The target was a protein from Paracoccaceae containing a regulator of ribonuclease activity B domain. Its binding site spanned a helix, the loop following it, several strands and the C-terminal tail of the sequence shown. The binder was a 115-residue nanobody. All structures and binding outcomes here were computed predictions, not experimental measurements.

Target sequence: MAHDFEAQRRETFDSFDEMKKAGATLPQTSVVEFYLLAESEEANWKACEKALHAKGYATERDAEEDTLIVTTKTALRISPEVLWEEERKVSEIGVAYDFLPDGWEFGFD

Starting nanobody: QLQLVESGGGLVQAGGSMRLSCAASRNISYYPVGWHRQAPGKQRELVAKIRYGITEYADSVKGRFTISRDNTKNTVYLQMNSLKVEDTAVYYCAAESISSKRTYWGQGTQVTVSS

Co-folded model of the target and the binder:
Amino acid sequence: MAHDFEAQRRETFDSFDEMKKAGATLPQTSVVEFYLLAESEEANWKACEKALHAKGYATERDAEEDTLIVTTKTALRISPEVLWEEERKVSEIGVAYDFLPDGWEFGFD
Amino acid sequence: QLQLVESGGGLVQAGGSMRLSCAASRNISYYPVGWHRQAPGKQRELVAKIRYGITEYADSVKGRFTISRDNTKNTVYLQMNSLKVEDTAVYYCAAESISSKRTYWGQGTQVTVSS
């Protein structure tokens, strides 16, 4: 029932570790897209969007994937710590409206 | 979102060579990337995959196909040599995100090998 934020944090830190071990060149700054999955009809899209907009995020619905795409309006400094702090903020809102956090991606310039 | 565009397909005679390109809309150096193919009436199958410099190939293409990437161009290639009629298929590029668990697919490029 309750979302496991600690497991989510580990996944985010592990993703950065994997990318660094692979020798990937990460952007120094980027806007970030976070994904919130509507797994049931209980997901309250309008209320979630309103709460996210009030916190300064942009949103877009991907109806084909039952996904609410949440984008930072400004670029973040890219690090595991900064990314997780932002991911947690978005995820806490998503969970409150019955969305499941489903990861993130670096956005486009 | 991440977009992938395949190119380089077309008609080629058996025994010939062809290079496919998969251009990404942004940096994909940290994505596992694979080439898949689907012949008419068959299931889509993995042909080659590159993951952090480790490559894997389907048995049917080992020694003939080579996957590589150019991170400065955000592009992954599939070099196909010694082509056979049975290599005829639509070839798809796929990138697997570690951070979102999403798989991004291109629209595909047709490769036709004539005898």

Residues were numbered sequentially along each chain, not by an antibody scheme. In the starting design, the first reference, Y30 of CDR1 lay against target M19, A24, L26 and F106. Y52 of CDR2 and I98 of CDR3 met the target helix, while binder Y31, S97, S100 and Y104 hydrogen-bonded to target E105.

For binding to the target, Y52F+I98V+S99G was predicted to be beneficial. Y52 had hydrogen-bonded to target E18 and touched A22, whereas F52, lacking the hydroxyl, settled against the nonpolar M19, A22 and A24. The shorter V98 exchanged target E18 for M19 and added a backbone hydrogen bond to S15. G99 gave up serine's other contacts but kept the backbone pairing with target W104. A closer nonpolar fit was plausible, although no single edit could be credited. This variant became the reference.

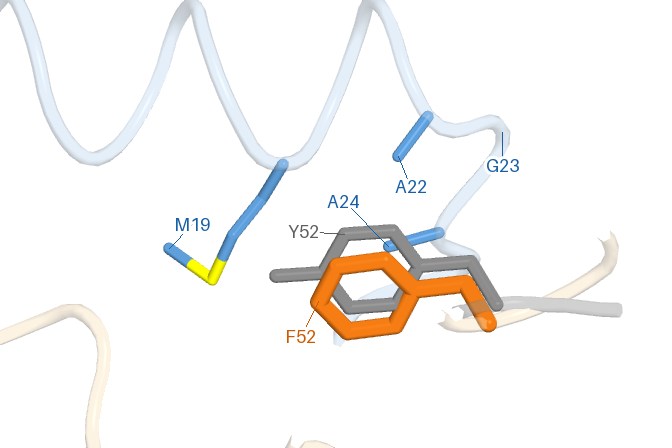
Y52F near target M19, A22, G23 and A24, with the old binder laid onto the new pose (old side chain gray, new orange, target blue). These views use one predicted model apiece and draw its polar contacts as dashes; the text counts only contacts that most of the models share.

With Y31I+V98R+K101R, the binder was expected to bind far less tightly. No reliable pose emerged, so only the old contacts offered clues. Isoleucine could not reproduce the hydrogen bond from Y31 to target E105, and arginine put a long, charged chain where V98 had met target S15 and M19. K101 had only grazed target E11.

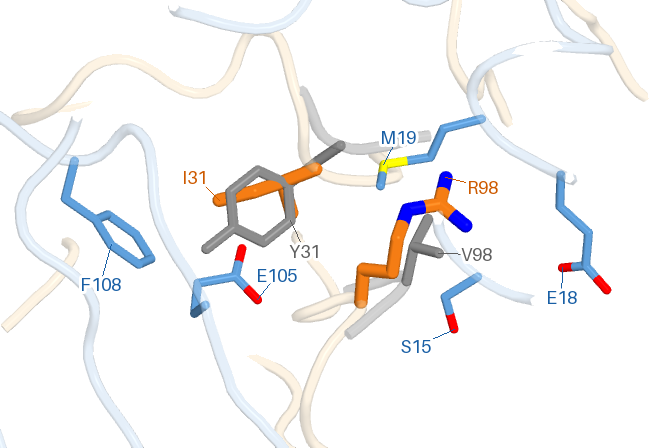
V98R and Y31I with target S15, E18, M19, E105 and F108.

In the modelled complex, E56D was an essentially affinity-neutral change. Neither acid at this CDR2 position made lasting contact with the target, so shortening the side chain presumably had little to disturb. The edit was not kept.

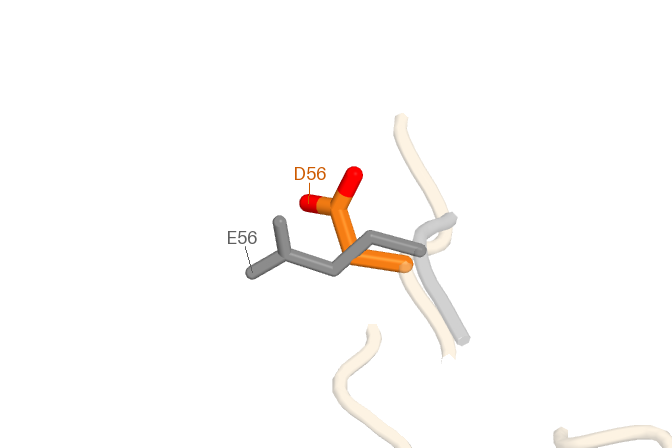
E56D, with no target residue near enough to draw.

Y30R+Y31H+F52R was computed to be roughly neutral for binding. The nanobody nevertheless adopted a different pose. Position 30 left target L26, P27 and G107 for a salt bridge with E33 and a hydrogen bond to Y35. Position 52 left its nonpolar patch for target W104 and a salt bridge with E105, while H31 lost steady contact. Pairing arginines with the target's acids apparently offset the losses without surpassing them, and the reference stood.

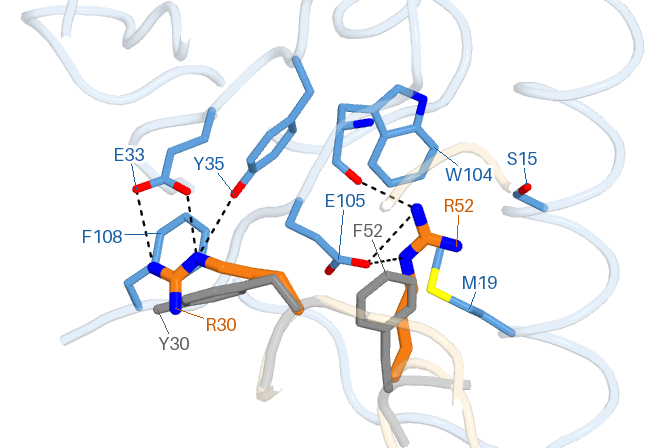
Y30R and F52R, overlaid in the new pose, with target residues including E33, Y35, W104 and E105.

The Y31S+V98R+K101R variant showed reduced predicted binding. S31 still hydrogen-bonded to target E105, R98 reached target S15 and W104, and R101 formed a salt bridge with target E11. However, the pose shifted: binder R26 traded target E33 and F108 for Y35 and D102, and binder N27 lost its bond to target G107. The new contacts seemingly did not repay the displacement of CDR1.

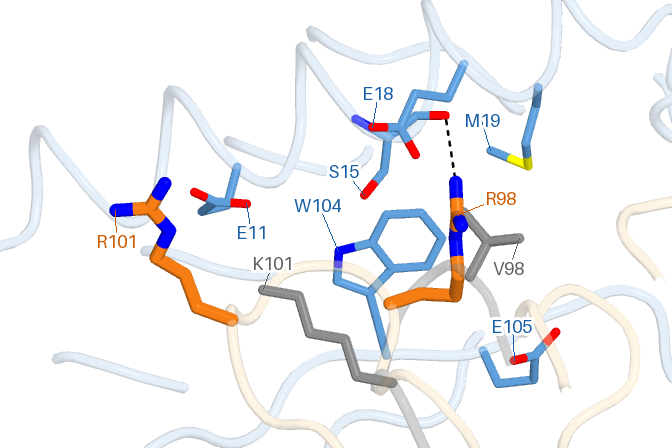
V98R and K101R with target E11, S15, E18, M19, W104 and E105.

For predicted binding, G99H was severely detrimental. Glycine had paired its backbone with that of target W104, but with histidine the binder could not be placed reliably. Such pairing brings two chains close together, which probably left too little room for a ring.

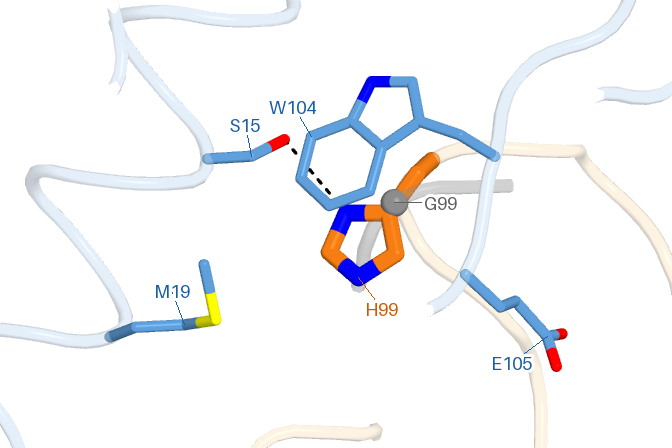
G99H with target S15, M19, W104 and E105.

With V98H+G99V+K101N, the binder was expected to bind much less tightly. Again there was no dependable pose. A polar ring replaced the valine that had rested on target M19, and a branched side chain replaced the glycine beside target W104. Crowding at binder position 99 would agree with G99H, though the edits were not separated.

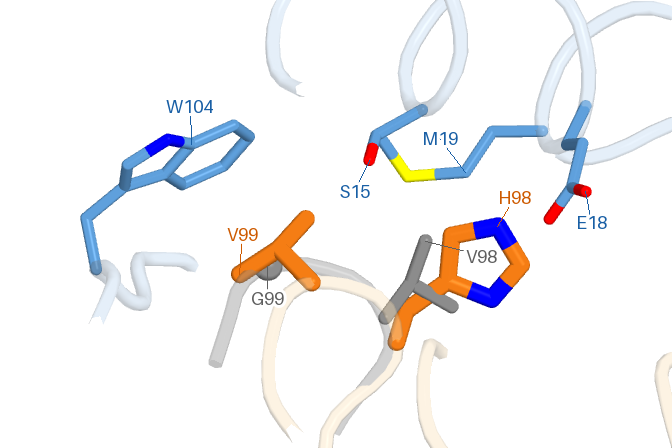
V98H and G99V with target S15, E18, M19 and W104.

F52T+V98I+R102W was modelled as a strongly affinity-reducing change. Threonine removed the ring that had covered target M19, A22 and A24, and tryptophan removed the charge that had paired binder R102 with target D102. Either loss might have mattered, but the pose was too uncertain to show what replaced those contacts.

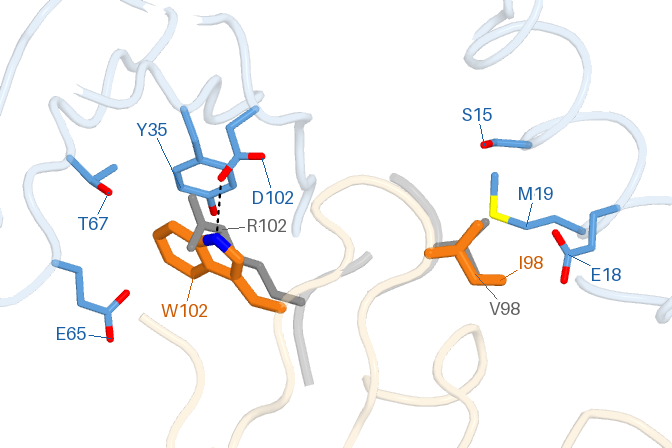
R102W and V98I with target residues including S15, M19, Y35 and D102.

R26V was predicted to be unfavorable for binding. Valine still touched target F108 but could not form arginine's salt bridge with E33. Nearby, binder N27 lost contacts with target G107 and F108, and binder Y30 moved from target G107 to F106. The arginine therefore appeared to position CDR1 as well as supply a charge.

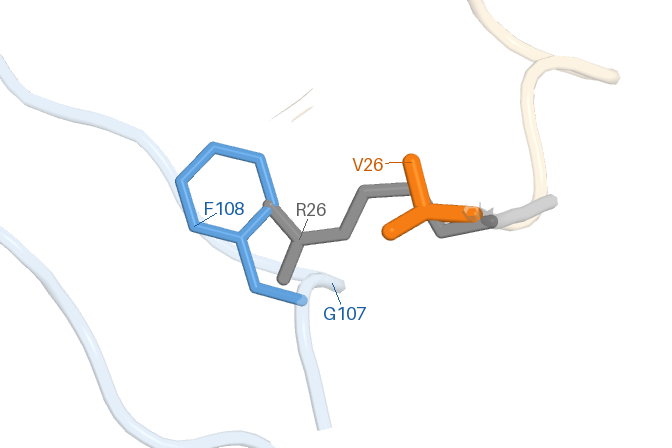
R26V, overlaid in the new pose, with target G107 and F108.

The S97G variant showed improved predicted binding. Serine had hydrogen-bonded to target E105, which glycine scarcely reached. Elsewhere, binder Y30 gained contact with target T25, and V98 stopped resting on target S15. These contacts did not explain the gain, although glycine may have let CDR3 adopt a less strained shape. S97G was carried into the reference.

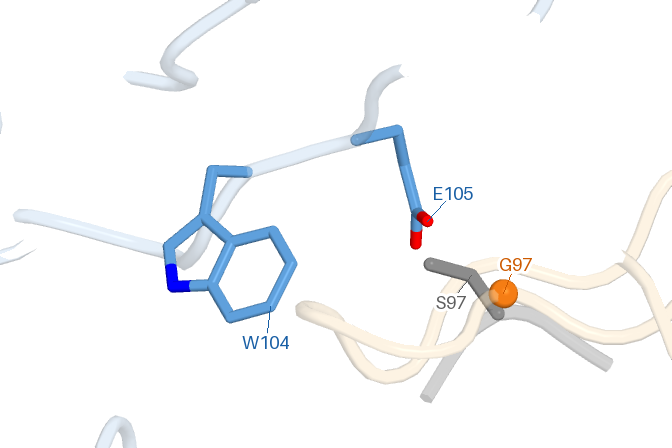
S97G with target W104 and E105.

For binding to the target, V98W was computed to be about neutral. Tryptophan preserved valine's contact with target M19 and its backbone hydrogen bond to E105, while also reaching E18 and bonding to S15. There was evidently room for a large ring but no clear reward for it, so valine stayed.

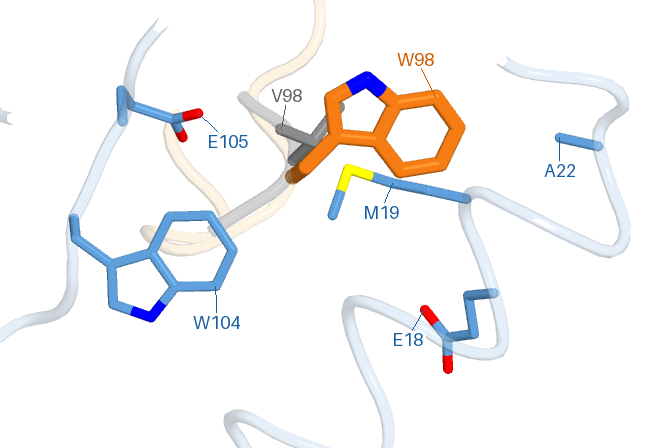
V98W with target E18, M19, A22, W104 and E105.

With V98G+S100D+Y104F, the binder was expected to bind far more weakly. S100 had hydrogen-bonded to target E105, whereas D100 lay near the like charge of target E11. G98 lost target M19 and took over G99's backbone pairing with W104, suggesting that CDR3 had slipped by one residue. Binder position 104 moved from target F108 to Y35 and E105, and binder Y31 lost its bond to E105. Repulsion and slippage could both have contributed.

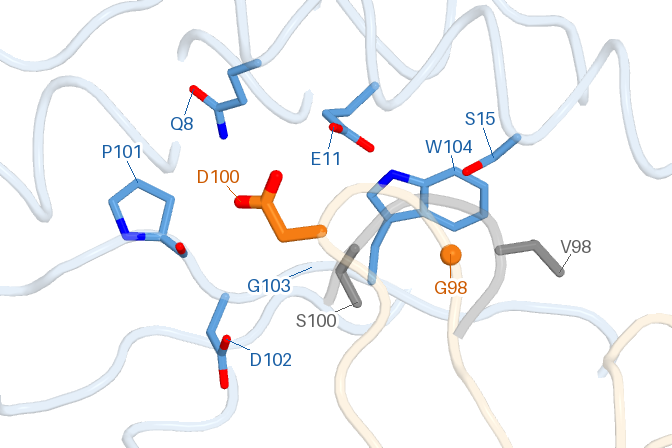
S100D and V98G, overlaid in the new pose, with target residues including E11, S15, D102 and W104.

In the predicted complex, Y31W was an affinity-reducing change. Tyrosine had hydrogen-bonded to target E105 and the F106 backbone. Tryptophan still lay against E105 and F108 but made neither bond, and binder N27 lost its backbone pairing with target F108. A larger aromatic surface was apparently no substitute for a well-placed hydroxyl.

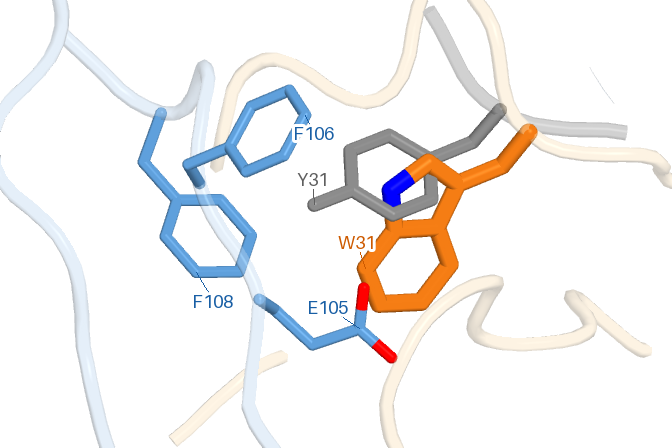
Y31W with target E105, F106 and F108.

K101S was predicted to be favorable for binding. Neither lysine nor serine touched the target consistently, but binder Y104 gained a hydrogen bond to target Y35. The benefit was probably indirect, perhaps because a small, uncharged residue allowed CDR3 to settle differently. This variant became the reference.

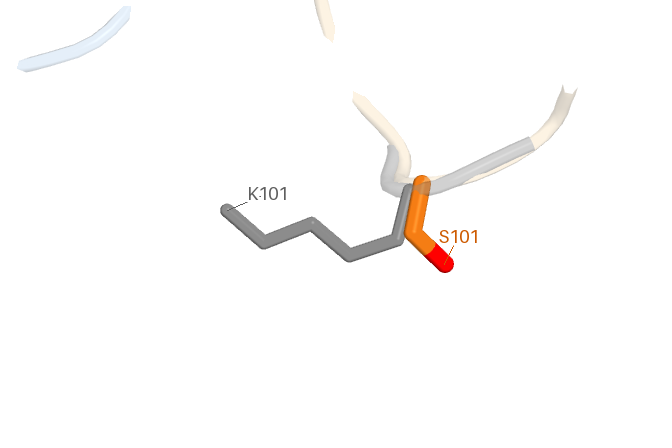
K101S, with no target residue near enough to draw.

The R26H+F52V+G99M variant showed greatly reduced binding in the prediction. H26 remained on target F108 but lost the E33 salt bridge, and V52 retained only target A22 from the patch that phenylalanine had covered. M99 kept the backbone pairing with target W104 while pressing against E11 and S15. Binder Q1, L2 and N27 also lost contacts, so the cost may have been spread across the interface.

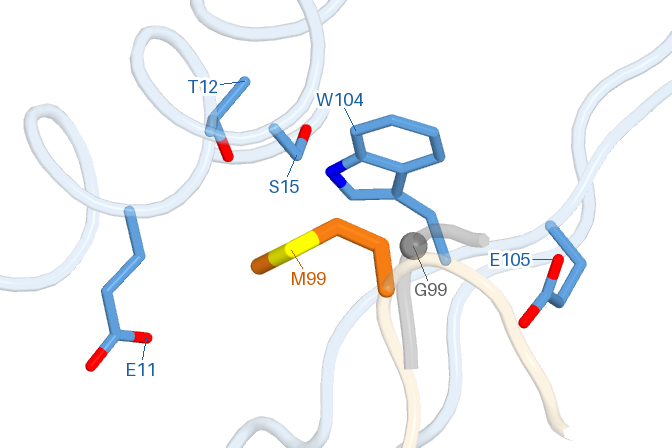
G99M with target E11, T12, S15, W104 and E105.

For modelled binding, F52H+V98A+G99R was highly detrimental. H52 no longer held target A22, G23 and A24, and A98 fell short of target M19. R99 kept glycine's backbone bonds and added a hydrogen bond to target S15, but the pose shifted, taking binder Q1 off target I69 and binder L2 and R26 off target F108. Lost nonpolar contact and added bulk at position 99 were both plausible causes.

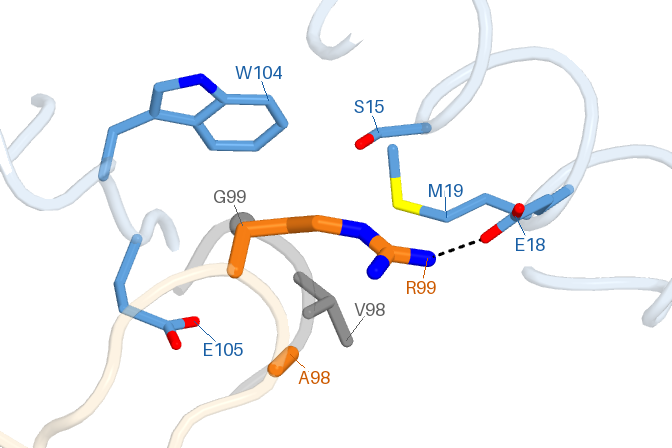
G99R and V98A with target S15, E18, M19, W104 and E105.

With R51N+V98I+S100T, the binder was expected to bind much less tightly. Position 51 only brushed target A22 before and after. I98 spread over more of the target, but it and T100 both lost their predecessors' hydrogen bonds to target E105, with T100 bonding to the target D102 backbone instead. Binder Y104 also lost its bond to target Y35. Even conservative enlargements seemed able to upset the geometry of CDR3.

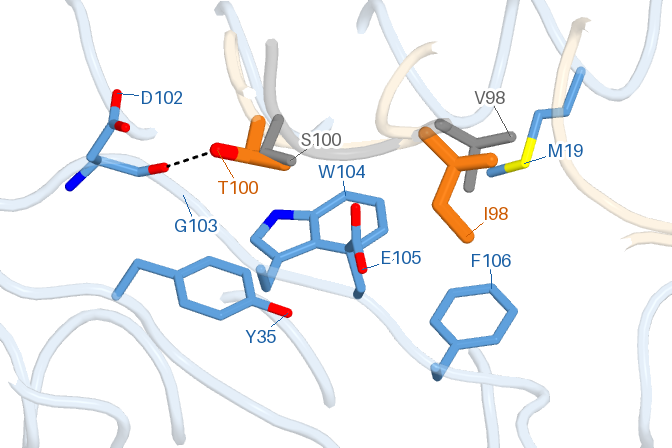
S100T and V98I with target residues including M19, Y35, D102 and E105.

N27I+F52I+V98M was computed to be an affinity-reducing change. I27 lay against target F108 and D109 but lacked asparagine's hydrogen bonds to the backbone of G107 and F108. I52 touched target T25 in place of A22, G23 and A24. Because M98 reproduced valine's contacts, the other two edits were the likelier causes.

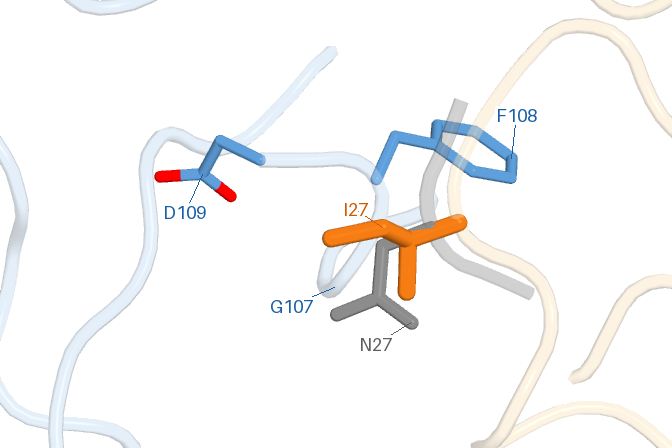
N27I with target G107, F108 and D109.

G97R was predicted to be very unfavorable for binding. Where glycine had hardly met the target, arginine reached target Y35, G103 and W104 and formed a salt bridge with D102. The pose shifted, however, separating binder Q1 from target I69 and breaking contacts of binder L2 and N27 with target F108. Accommodating the long side chain apparently cost more than its contacts returned.

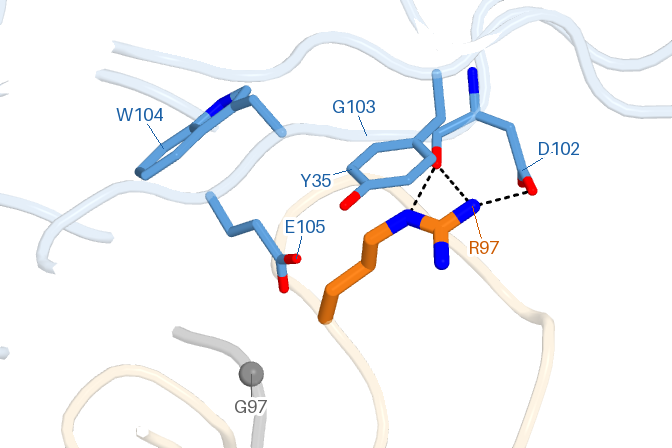
G97R with target Y35, D102, G103, W104 and E105.

The best design carried Y52F+S97G+I98V+S99G+K101S. It was predicted to bind far better than the starting nanobody, and its interface was modelled with confidence.

Final nanobody: QLQLVESGGGLVQAGGSMRLSCAASRNISYYPVGWHRQAPGKQRELVAKIRFGITEYADSVKGRFTISRDNTKNTVYLQMNSLKVEDTAVYYCAAEGVGSSRTYWGQGTQVTVSS

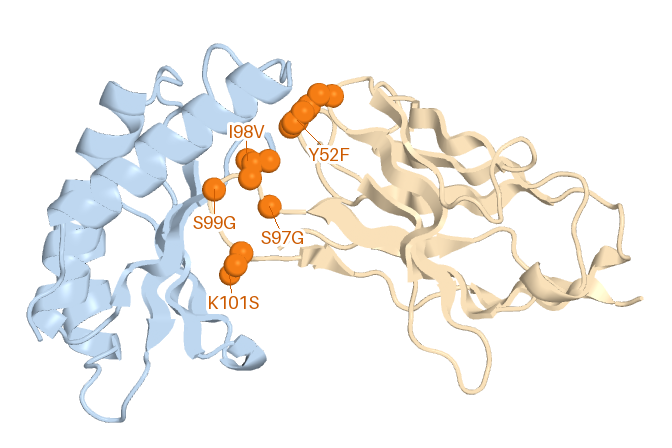
The final complex, with the target pale blue, the binder pale orange and side chains that differ from the start as orange spheres.

Overall, the predictions favored a CDR3 of small residues lying close along target G103, W104 and E105. Glycine suited binder positions 97 and 99, S100 supplied hydrogen bonds to target E105, and serine was preferred to lysine at 101. A nonpolar residue at 98 covered target M19, with valine sufficient and tryptophan tolerated. Binder R102 and Y104 engaged target Y35, and R102 also paired with target D62, though neither was edited alone.

Around that core, the favored binder held the target's tail with CDR1: arginine at 26 for target E33 and F108, asparagine at 27 for the tail's backbone, and tyrosine at 31 for target E105 and F106. The aromatic F52 and Y30 covered the target from A22 to P27. The predictions argued against bulk at binder positions 97 and 99 and against losing the charge at 26 or the hydroxyl at 31. Less certainly, since these came with other edits, they disfavored arginine at 98, aspartate or threonine at 100, and smaller side chains at 52. Although the target was acidic, new salt bridges that came with a displaced pose brought no predicted gain.